The target was a DUF7718 domain-containing protein from unclassified Spirochaetota, possibly one domain of a longer chain.

Target sequence: MSKRKGLIVPERDFIIFINEMTRLFVYFNYNKTELLNFVVKLEIYFMNKWTEIERYDCYHSVVHKDILNKKGEKIRTVSYPLVDQKSGVNFAINDFRENHEIYIWRFLNEKQ

Starting nanobody, numbered sequentially along the chain: QVQLVESGGGLVQPGGSLRLSCAASGSNIVFGDMGWYRQAPGEQRESVASMTIEGRAKYADSVKGRFTISRDNAKNTVALQMNSLKPEDTAVYYCHADSLFPGDDKEYWGQGTQVTVSS

Structure prediction before any mutation:
């Protein structure tokens, strides 16, 4: 194990595939080891494009999740005030990893 | 508390196959790289294969073409399919993972599982 000399990567984004039709988009930025902001999106391949169905972020320093309809409109927000911001990315990734099937079913059955 | 737990080791004849598996308990951790190291008696522990969270694999030259690493992000597991095993592959195999966050230097090790390739 070796730490890169003198540099802190200010931001990072990448894709995690759950399966061929389901992926997470992950973004976060750091100041040294302090997490400043993050976004984690649950996306599905739907009608020939990758479609965001739910999103975590830490706007106003509170971790929360937005749930979207097929028009891309936010229909509900769930707040997680007891989830520490530093742990928020892991919390979000684990929620989507464990529960994506439920969230996909909800999205597909949501009346527009 | 994060724990890595290996399975799938054992005794096999030369030319045989084994599949190692590693699961993480304490599901609050998202790992950056996951992979496998091995240590034969009297040798230093060496990297065998690793895979990033994005799915990019790396292999030691001695195992390329014979071993295949795979990672299941839904289950937070990593596996090593070992084919065409040779006596030289005899070692204790360790699951290894590191933290996703670039500024966090934490590493995690499993307890090890013995692989023995012998007639």
């Amino acid at each position: 194990m070796s730490k890169r000399k003198g540099l802190i990567v200010p931001e990072r984004d990448f894709i995690i595939f759950i399966n061929e039709m389901t992926r997470l988009f992950v973004y976060f930025n750091y100041n040294k080891t302090e997490l400043l902001n993050f976004v984690v999106k649950l996306e599905i391949y739907f009608m020939n494009k990758w479609t965001e169905i739910e999103r975590y972020d830490c706007y106003h320093s509170v971790v929360h999740k937005d749930i979207l309809n097929k028009k891309g409109e936010k229909i509900r927000t769930v707040s997680y005030p007891l989830v520490d911001q530093k742990s928020g990315v892991n919390f979000a990734i684990n929620d989507f990893r464990e529960n994506h099937e439920i969230y996909i079913w909800r999205f597909l059955n949501e009346k527009q | 508390q994060v724990q890595l737990v290996e399975s799938g080791g054992g005794l096999v004849q030369p030319g045989g196959s084994l599949r190692l598996s590693c699961a993480a308990s304490g599901s609050n951790i998202v790992f950056g790289d996951m992979g496998w190291y091995r240590q034969a008696p009297g040798e230093q522990r060496e990297s065998v294969a690793s895979m990033t969270i994005e799915g990019r694999a790396k292999y030691a030259d001695s195992v390329k073409g014979r071993f295949t690493i795979s990672r299941d992000n839904a289950k937070n597991t990593v596996a090593l399919q070992m084919n065409s095993l040779k006596p030289e592959d005899t070692a204790v195999y360790y699951c290894h993972a590191d933290s996703l966050f670039p500024g966090d230097d934490k590493e995690y090790w499993g307890q090890g599982t013995q692989v023995t390739v012998s007639s």

All structures and effects on binding described here came from a prediction model, and none was measured in a laboratory.

The first design put arginine in place of the nanobody's Ile53 in CDR2, threonine in place of Gly103 and serine in place of Asp105, both in CDR3. Computed binding went down sharply. The model could not place this variant reliably. Ile53 had rested against the target's Phe14 and Ile16, a nonpolar strand surface that probably suits a charged arginine poorly, although the CDR3 substitutions may also have contributed.

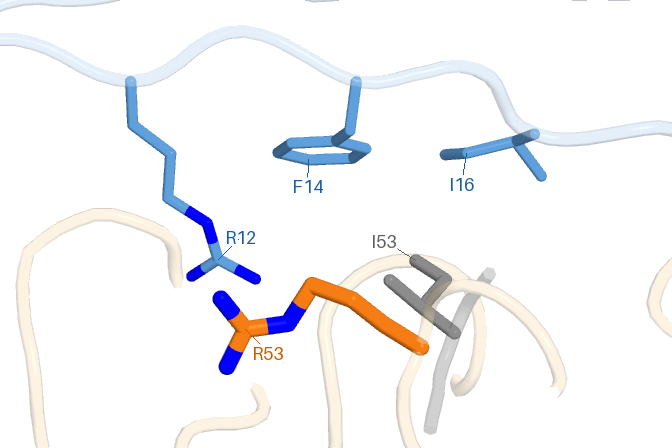
Arginine in place of Ile53, overlaid on the parent's pose near target Arg12, Phe14 and Ile16, with the old side chain gray, the new one orange and target residues blue. Each close-up shows one of several predicted models, with close polar atoms joined by dashes; the description keeps to bonds found in a majority of the models.

With valine in place of Phe101 in CDR3, predicted binding was essentially unchanged. The phenylalanine had lain against target Tyr30, whereas valine only grazed Lys86, Val89 and Asn90. A new backbone hydrogen bond from the nanobody's Asn28 to target Asn94 may have offset the loss. The starting nanobody remained the parent sequence.

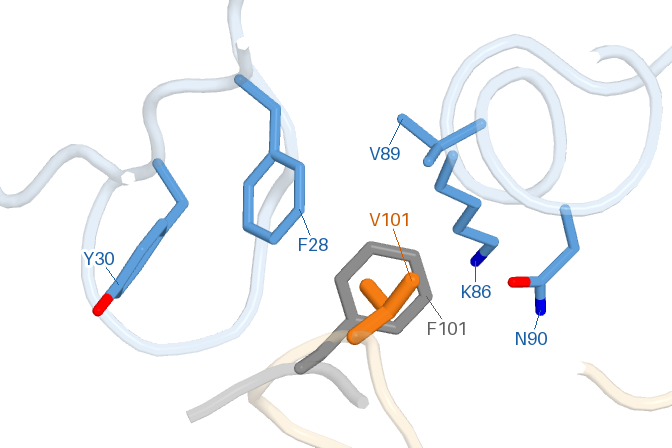
Valine in place of Phe101, with target Phe28, Tyr30, Lys86, Val89 and Asn90.

Asparagine in place of Phe101, tyrosine in place of Gly103 and valine in place of Asp105 gave a design less likely to bind, by the model. No dependable complex emerged. Since valine had been tolerated at 101, losing the ring against target Tyr30 seemed an insufficient explanation. Asparagine's polarity or the added bulk at 103 may have mattered.

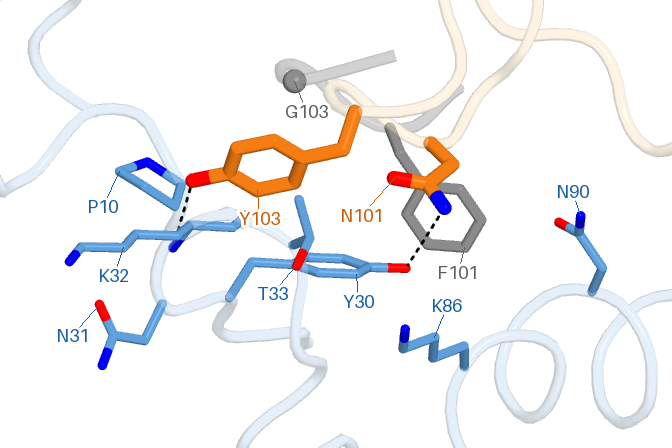
Asparagine in place of Phe101 and tyrosine in place of Gly103, near target Tyr30, Lys32, Thr33 and Lys86.

Another design had aspartate in place of Asn28 in CDR1, asparagine in place of Lys58 in CDR2 and glycine in place of Pro102 in CDR3. Computed binding held about level, and the parent sequence was kept. Pro102 had nestled against target Phe28 and Tyr30, while glycine merely brushed Lys32 and Thr33. The nanobody shifted, losing the packing of its Val30 and Ile53, but Asp28 settled against target Asn90 and the CDR1 backbone hydrogen-bonded to Asn90 and Arg97. These changes apparently balanced out.

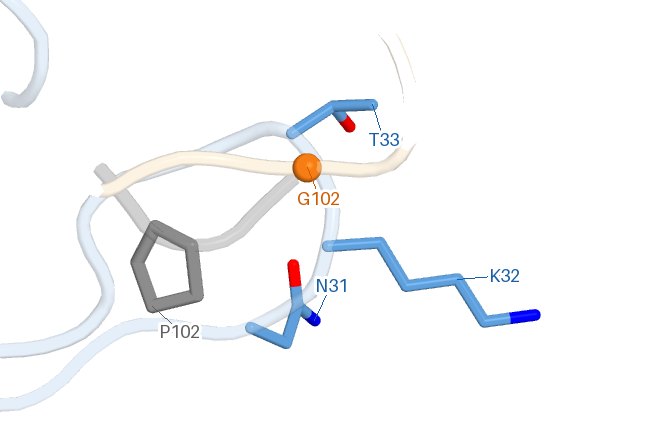
Glycine in place of Pro102, with the old binder overlaid on the new pose, near target Asn31, Lys32 and Thr33.

Threonine in place of Ser27, methionine in place of Leu100 and tyrosine in place of Phe101 reduced predicted binding. Leu100 had touched target Phe14 and made a backbone hydrogen bond to Arg12, but methionine kept only a faint contact with Arg12. Tyr101 met target Phe28 and Val89 and hydrogen-bonded to the backbone of Lys86. The nanobody moved, pulling its Val30 off target Asn90 and Ile93 and its Ile53 off Ile16. New hydrogen bonds, including two from its Asn28, seemingly could not repay the lost packing.

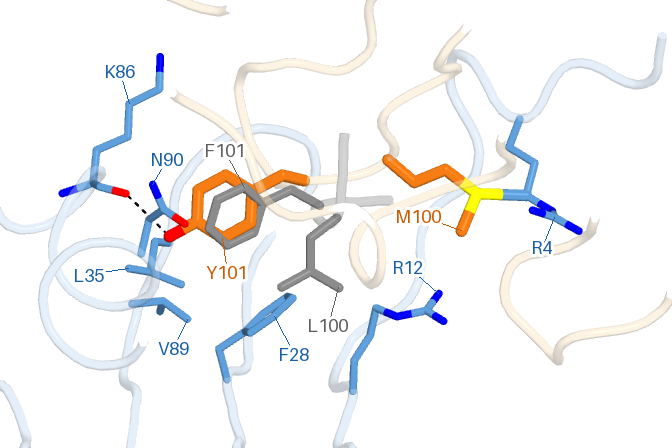
Tyrosine in place of Phe101 and methionine in place of Leu100, near target Arg12, Phe28, Lys86 and Val89.

The next design carried threonine in place of Asn28 and aspartate in place of Gly32 in CDR1, with glutamine in place of Glu54 in CDR2. Computed binding went up, and this became the parent sequence. Thr28 turned a glancing contact into a backbone hydrogen bond with Asn94 on the target's helix. Gln54 stayed against target Phe14 but gave up the glutamate's salt bridge to Arg12, while Asp32 brought a negative charge just within reach of that arginine. The nanobody's Asp104 gained a hydrogen bond to target Asn90, and its Phe101 left Tyr30. The added hydrogen bonds may explain the gain, but no single substitution could be credited.

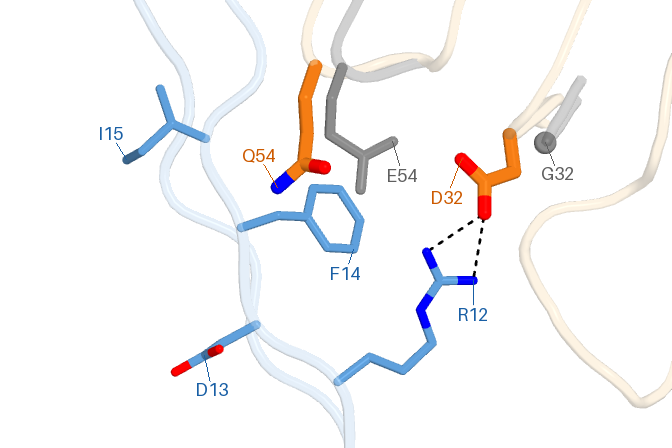
Glutamine in place of Glu54 and aspartate in place of Gly32, with target Arg12, Asp13, Phe14 and Ile15.

Glutamine in place of Leu100, glycine in place of Phe101 and isoleucine in place of Gly103 left the nanobody far less likely to bind, by the model. Its position became uncertain. In the parent sequence, Leu100 had covered target Phe14, and Phe101 had leaned on Val89 and Asn90. Removing both hydrophobic side chains plausibly deprived CDR3 of its hold.

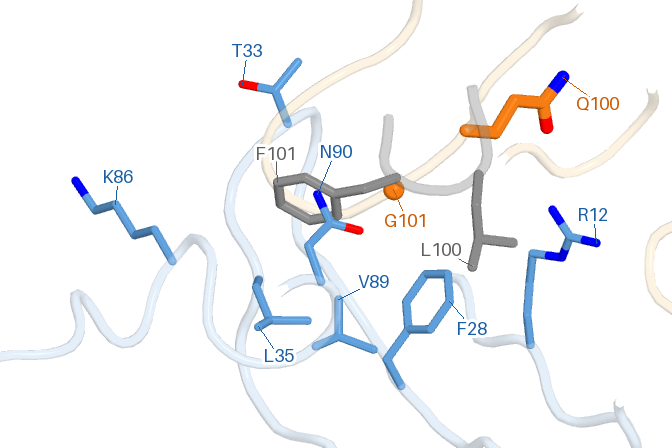
Glycine in place of Phe101 and glutamine in place of Leu100, overlaid on the parent's pose near target Arg12, Phe28, Val89 and Asn90.

Predicted binding improved with serine in place of Thr52 in CDR2. Neither residue touched the target steadily, so the contacts did not explain the result. Dropping a methyl group may have let the loop settle differently. The substitution was carried into the new parent sequence.

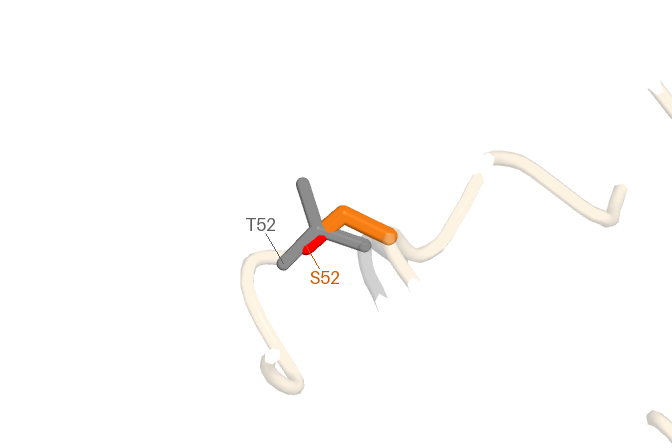
Serine in place of Thr52, with no target residue close enough to be drawn.

Arginine in place of Leu100, aspartate in place of Phe101 and serine in place of Asp104 sent computed binding steeply down. The model found no trustworthy arrangement. By now Leu100 had been lying against target Phe14 and Phe28, and Phe101 against Phe28 and Leu35. Burying charges on that greasy patch would be expected to cost the energy of stripping away their water. The substitutions also removed the carboxylate that had hydrogen-bonded to target Asn90.

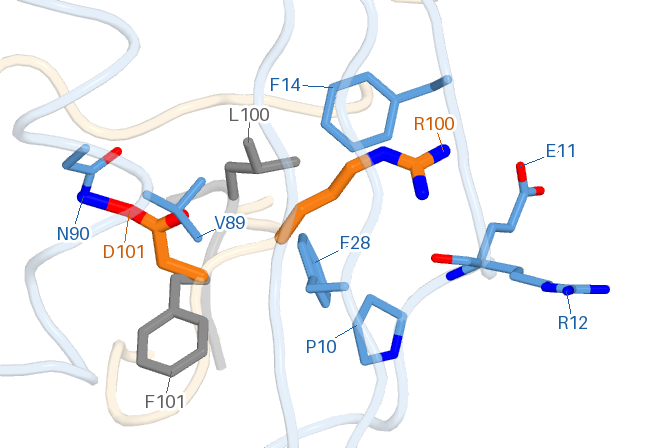
Aspartate in place of Phe101 and arginine in place of Leu100, near target Arg12, Phe14, Phe28 and Asn90.

Valine in place of Ile29 in CDR1 left predicted binding much as it was. Isoleucine had made no lasting contact, and valine only skimmed target Asn90, as might be expected at the rim of an interface. Framework Asn76 lost its contact with target Arg97 at no evident cost. The parent sequence kept isoleucine.

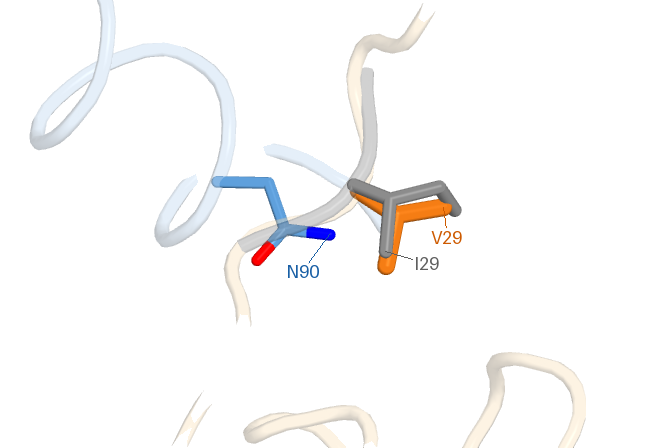
Valine in place of Ile29, beside target Asn90.

For leucine in place of Ile29, valine in place of Pro102 and tyrosine in place of Asp104, computed binding went down. Leu29 hardly reached the target, and Val102 preserved the proline's contact with target Tyr30. Tyr104, however, only grazed target Ser87, where aspartate had hydrogen-bonded to Asn90. That loss was a plausible cause, even though the backbone of the nanobody's Val30 gained a bond to the same asparagine.

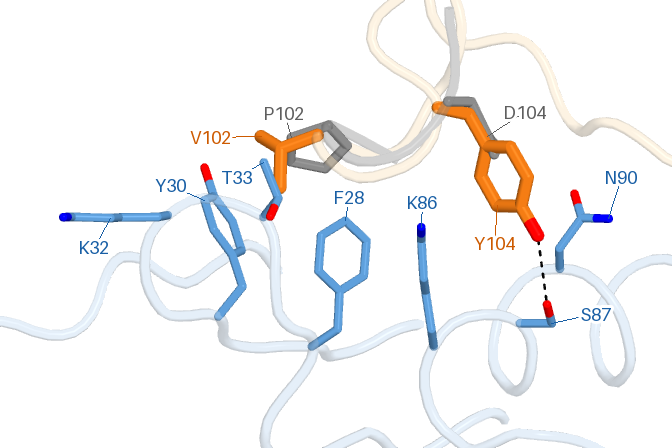
Valine in place of Pro102 and tyrosine in place of Asp104, near target Phe28, Tyr30, Ser87 and Asn90.

A design with asparagine in place of Ser27, arginine in place of Leu100 and serine in place of Phe101 was much less likely to bind, by the model. It could not be docked with any certainty. Ser27 had made no steady contact, so the likelier cause was again the presence of charged and polar groups facing target Phe14, Phe28 and Leu35.

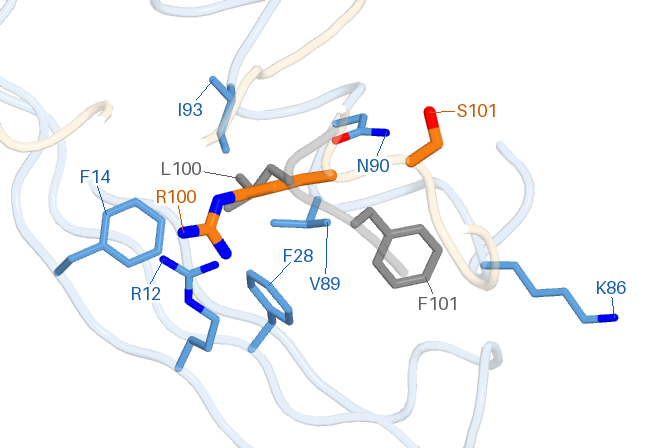
Arginine in place of Leu100 and serine in place of Phe101, overlaid on the parent's pose near target Arg12, Phe14 and Phe28.

With glutamine in place of Ile29, aspartate in place of Leu100 and tyrosine in place of Gly103, predicted binding was greatly reduced. Asp100 made no stable contact where leucine had spanned target Phe14 and Phe28. In a shifted pose, the nanobody's Phe101 took over Phe14 and its Tyr103 reached target Tyr30 and Leu35. Meanwhile Pro102 lost target Tyr30, and Asp104 lost its bond to Asn90. The new aromatic packing apparently could not replace the old arrangement.

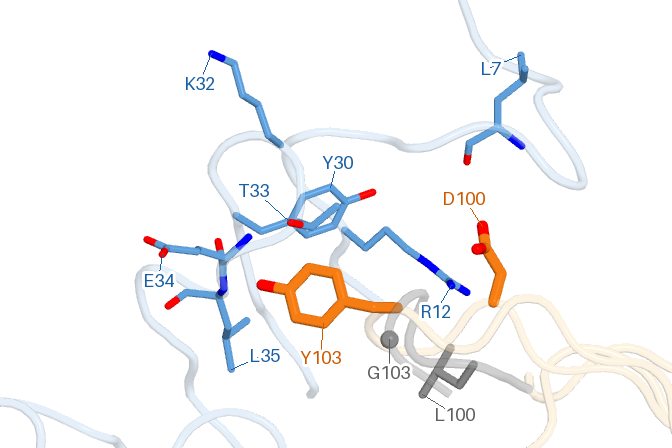
Tyrosine in place of Gly103 and aspartate in place of Leu100, near target Arg12, Tyr30, Thr33 and Leu35.

Proline in place of Phe31 in CDR1, together with proline in place of Ser99 and alanine in place of Lys106 in CDR3, raised computed binding. None of these positions held a steady target contact before or after. Phe101 nevertheless extended its packing to target Tyr30 and Thr33, while the nanobody's Ile53 lost Phe14. Proline restricts the backbone, so the loops may have been held in a more suitable shape, though the substitutions were not tested separately. All three entered the parent sequence.

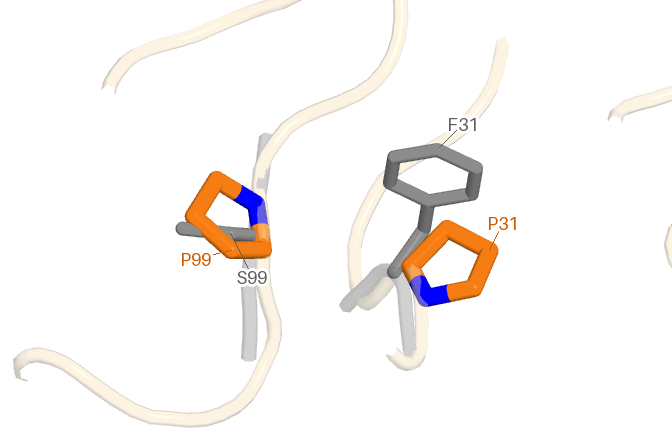
Proline in place of Phe31 and of Ser99, with no target residue close enough to be drawn.

Threonine in place of Ile29, glutamate in place of Gly103 and asparagine in place of Asp104 made the design less likely to bind, by the model. Position 29 kept its light contacts, and Glu103 formed a salt bridge with target Arg4. However, Asn104 did not retain the hydrogen bond to target Asn90, and the salt bridge between the nanobody's Asp32 and target Arg12 disappeared. Leu100 also slipped off target Phe28, and Phe101 traded Thr33 for Val89. The new charge pair seemed to be worth less than the contacts lost.

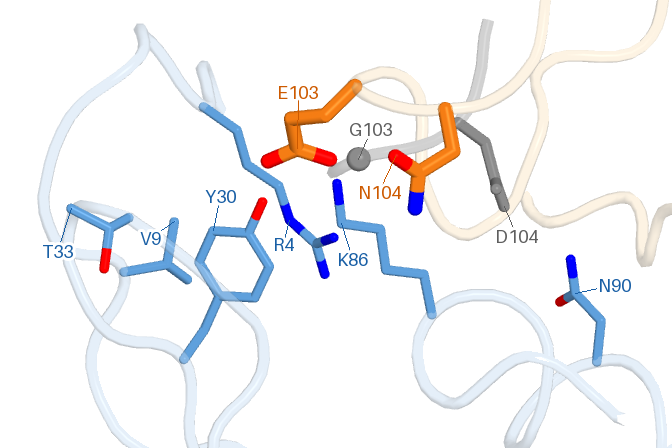
Glutamate in place of Gly103 and asparagine in place of Asp104, near target Arg4, Thr33, Lys86 and Asn90.

Tyrosine in place of Leu100, with no other substitution, caused a large drop in computed binding. The model no longer settled on a credible complex. Leucine had fitted against target Phe14 and Phe28, where a larger, rigid ring with a polar hydroxyl probably could not be accommodated. This design showed that a change at position 100 alone could undo the predicted interface.

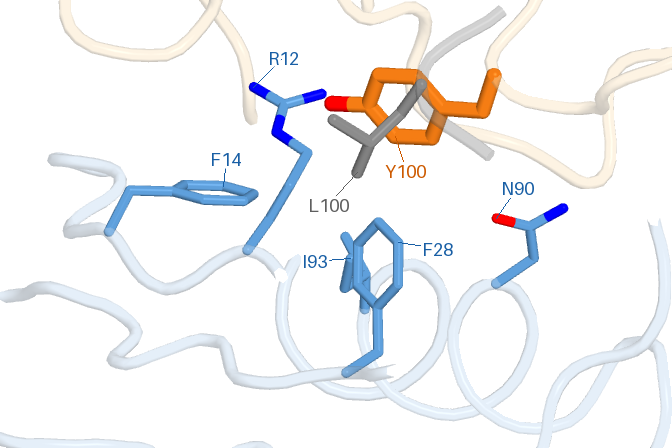
Tyrosine in place of Leu100, overlaid on the parent's pose near target Arg12, Phe14, Phe28, Asn90 and Ile93.

When lysine in place of Thr28, tyrosine in place of Leu100 and glutamine in place of Phe101 were combined, predicted binding was strongly reduced. Again no reliable pose was found. Thr28 had bonded through its backbone to target Asn94, and Phe101 had covered Phe28, Tyr30, Thr33 and Leu35. Because Tyr100 alone had been so damaging, the cost of the other substitutions could not be judged.

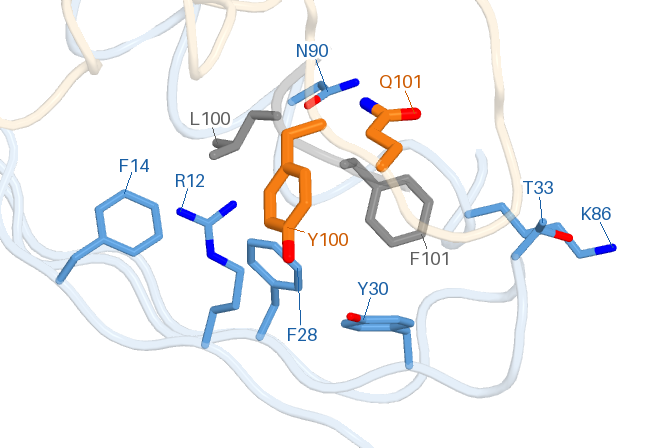
Glutamine in place of Phe101 and tyrosine in place of Leu100, overlaid on the parent's pose near target Phe14, Phe28, Tyr30 and Thr33.

The best design overall carried the new residues Thr28, Pro31, Asp32, Ser52, Gln54, Pro99 and Ala106. Its predicted binding was far better than the starting nanobody's, and its interface was modelled with confidence.

Final sequence: QVQLVESGGGLVQPGGSLRLSCAASGSTIVPDDMGWYRQAPGEQRESVASMSIQGRAKYADSVKGRFTISRDNAKNTVALQMNSLKPEDTAVYYCHADPLFPGDDAEYWGQGTQVTVSS

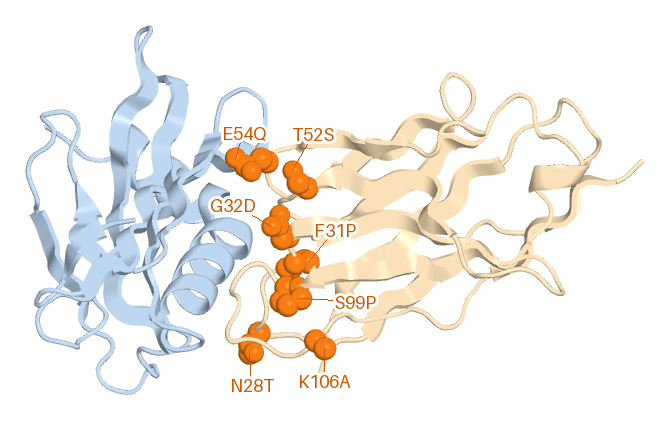
The whole final complex, with the target pale blue, the nanobody pale orange and side chains that differ from the start as orange spheres.

The predictions favored a hydrophobic CDR3 tip against the target's Phe14, Phe28, Tyr30 and Leu35. Leucine at nanobody position 100 was the clearest preference, since every design that replaced it fared worse. Phe101 and Pro102 completed this packing, although valine at 101 and glycine at 102 were each tolerated in an early design. Nearby, the nanobody's Ile53 and framework Asn73 lay against target Ile16, and Gln54 against Phe14.

Along the target's helical surface, the favored arrangement had the nanobody's Val30 against Asn90 and Ile93, its Asp104 hydrogen-bonded to Asn90, and the backbones of Thr28 and Ala74 bonded to Asn94 and Arg97, respectively. Its Asp32 supplied a negative partner for target Arg12. Away from direct contact, the model preferred serine at 52 and the combination of Pro31, Pro99 and Ala106.

The predictions argued against tyrosine at 100. On weaker evidence, drawn only from combined substitutions, they also disfavored charged or polar residues at 100 and 101, arginine at 53, any larger residue in place of Gly103, and the loss of Asp104.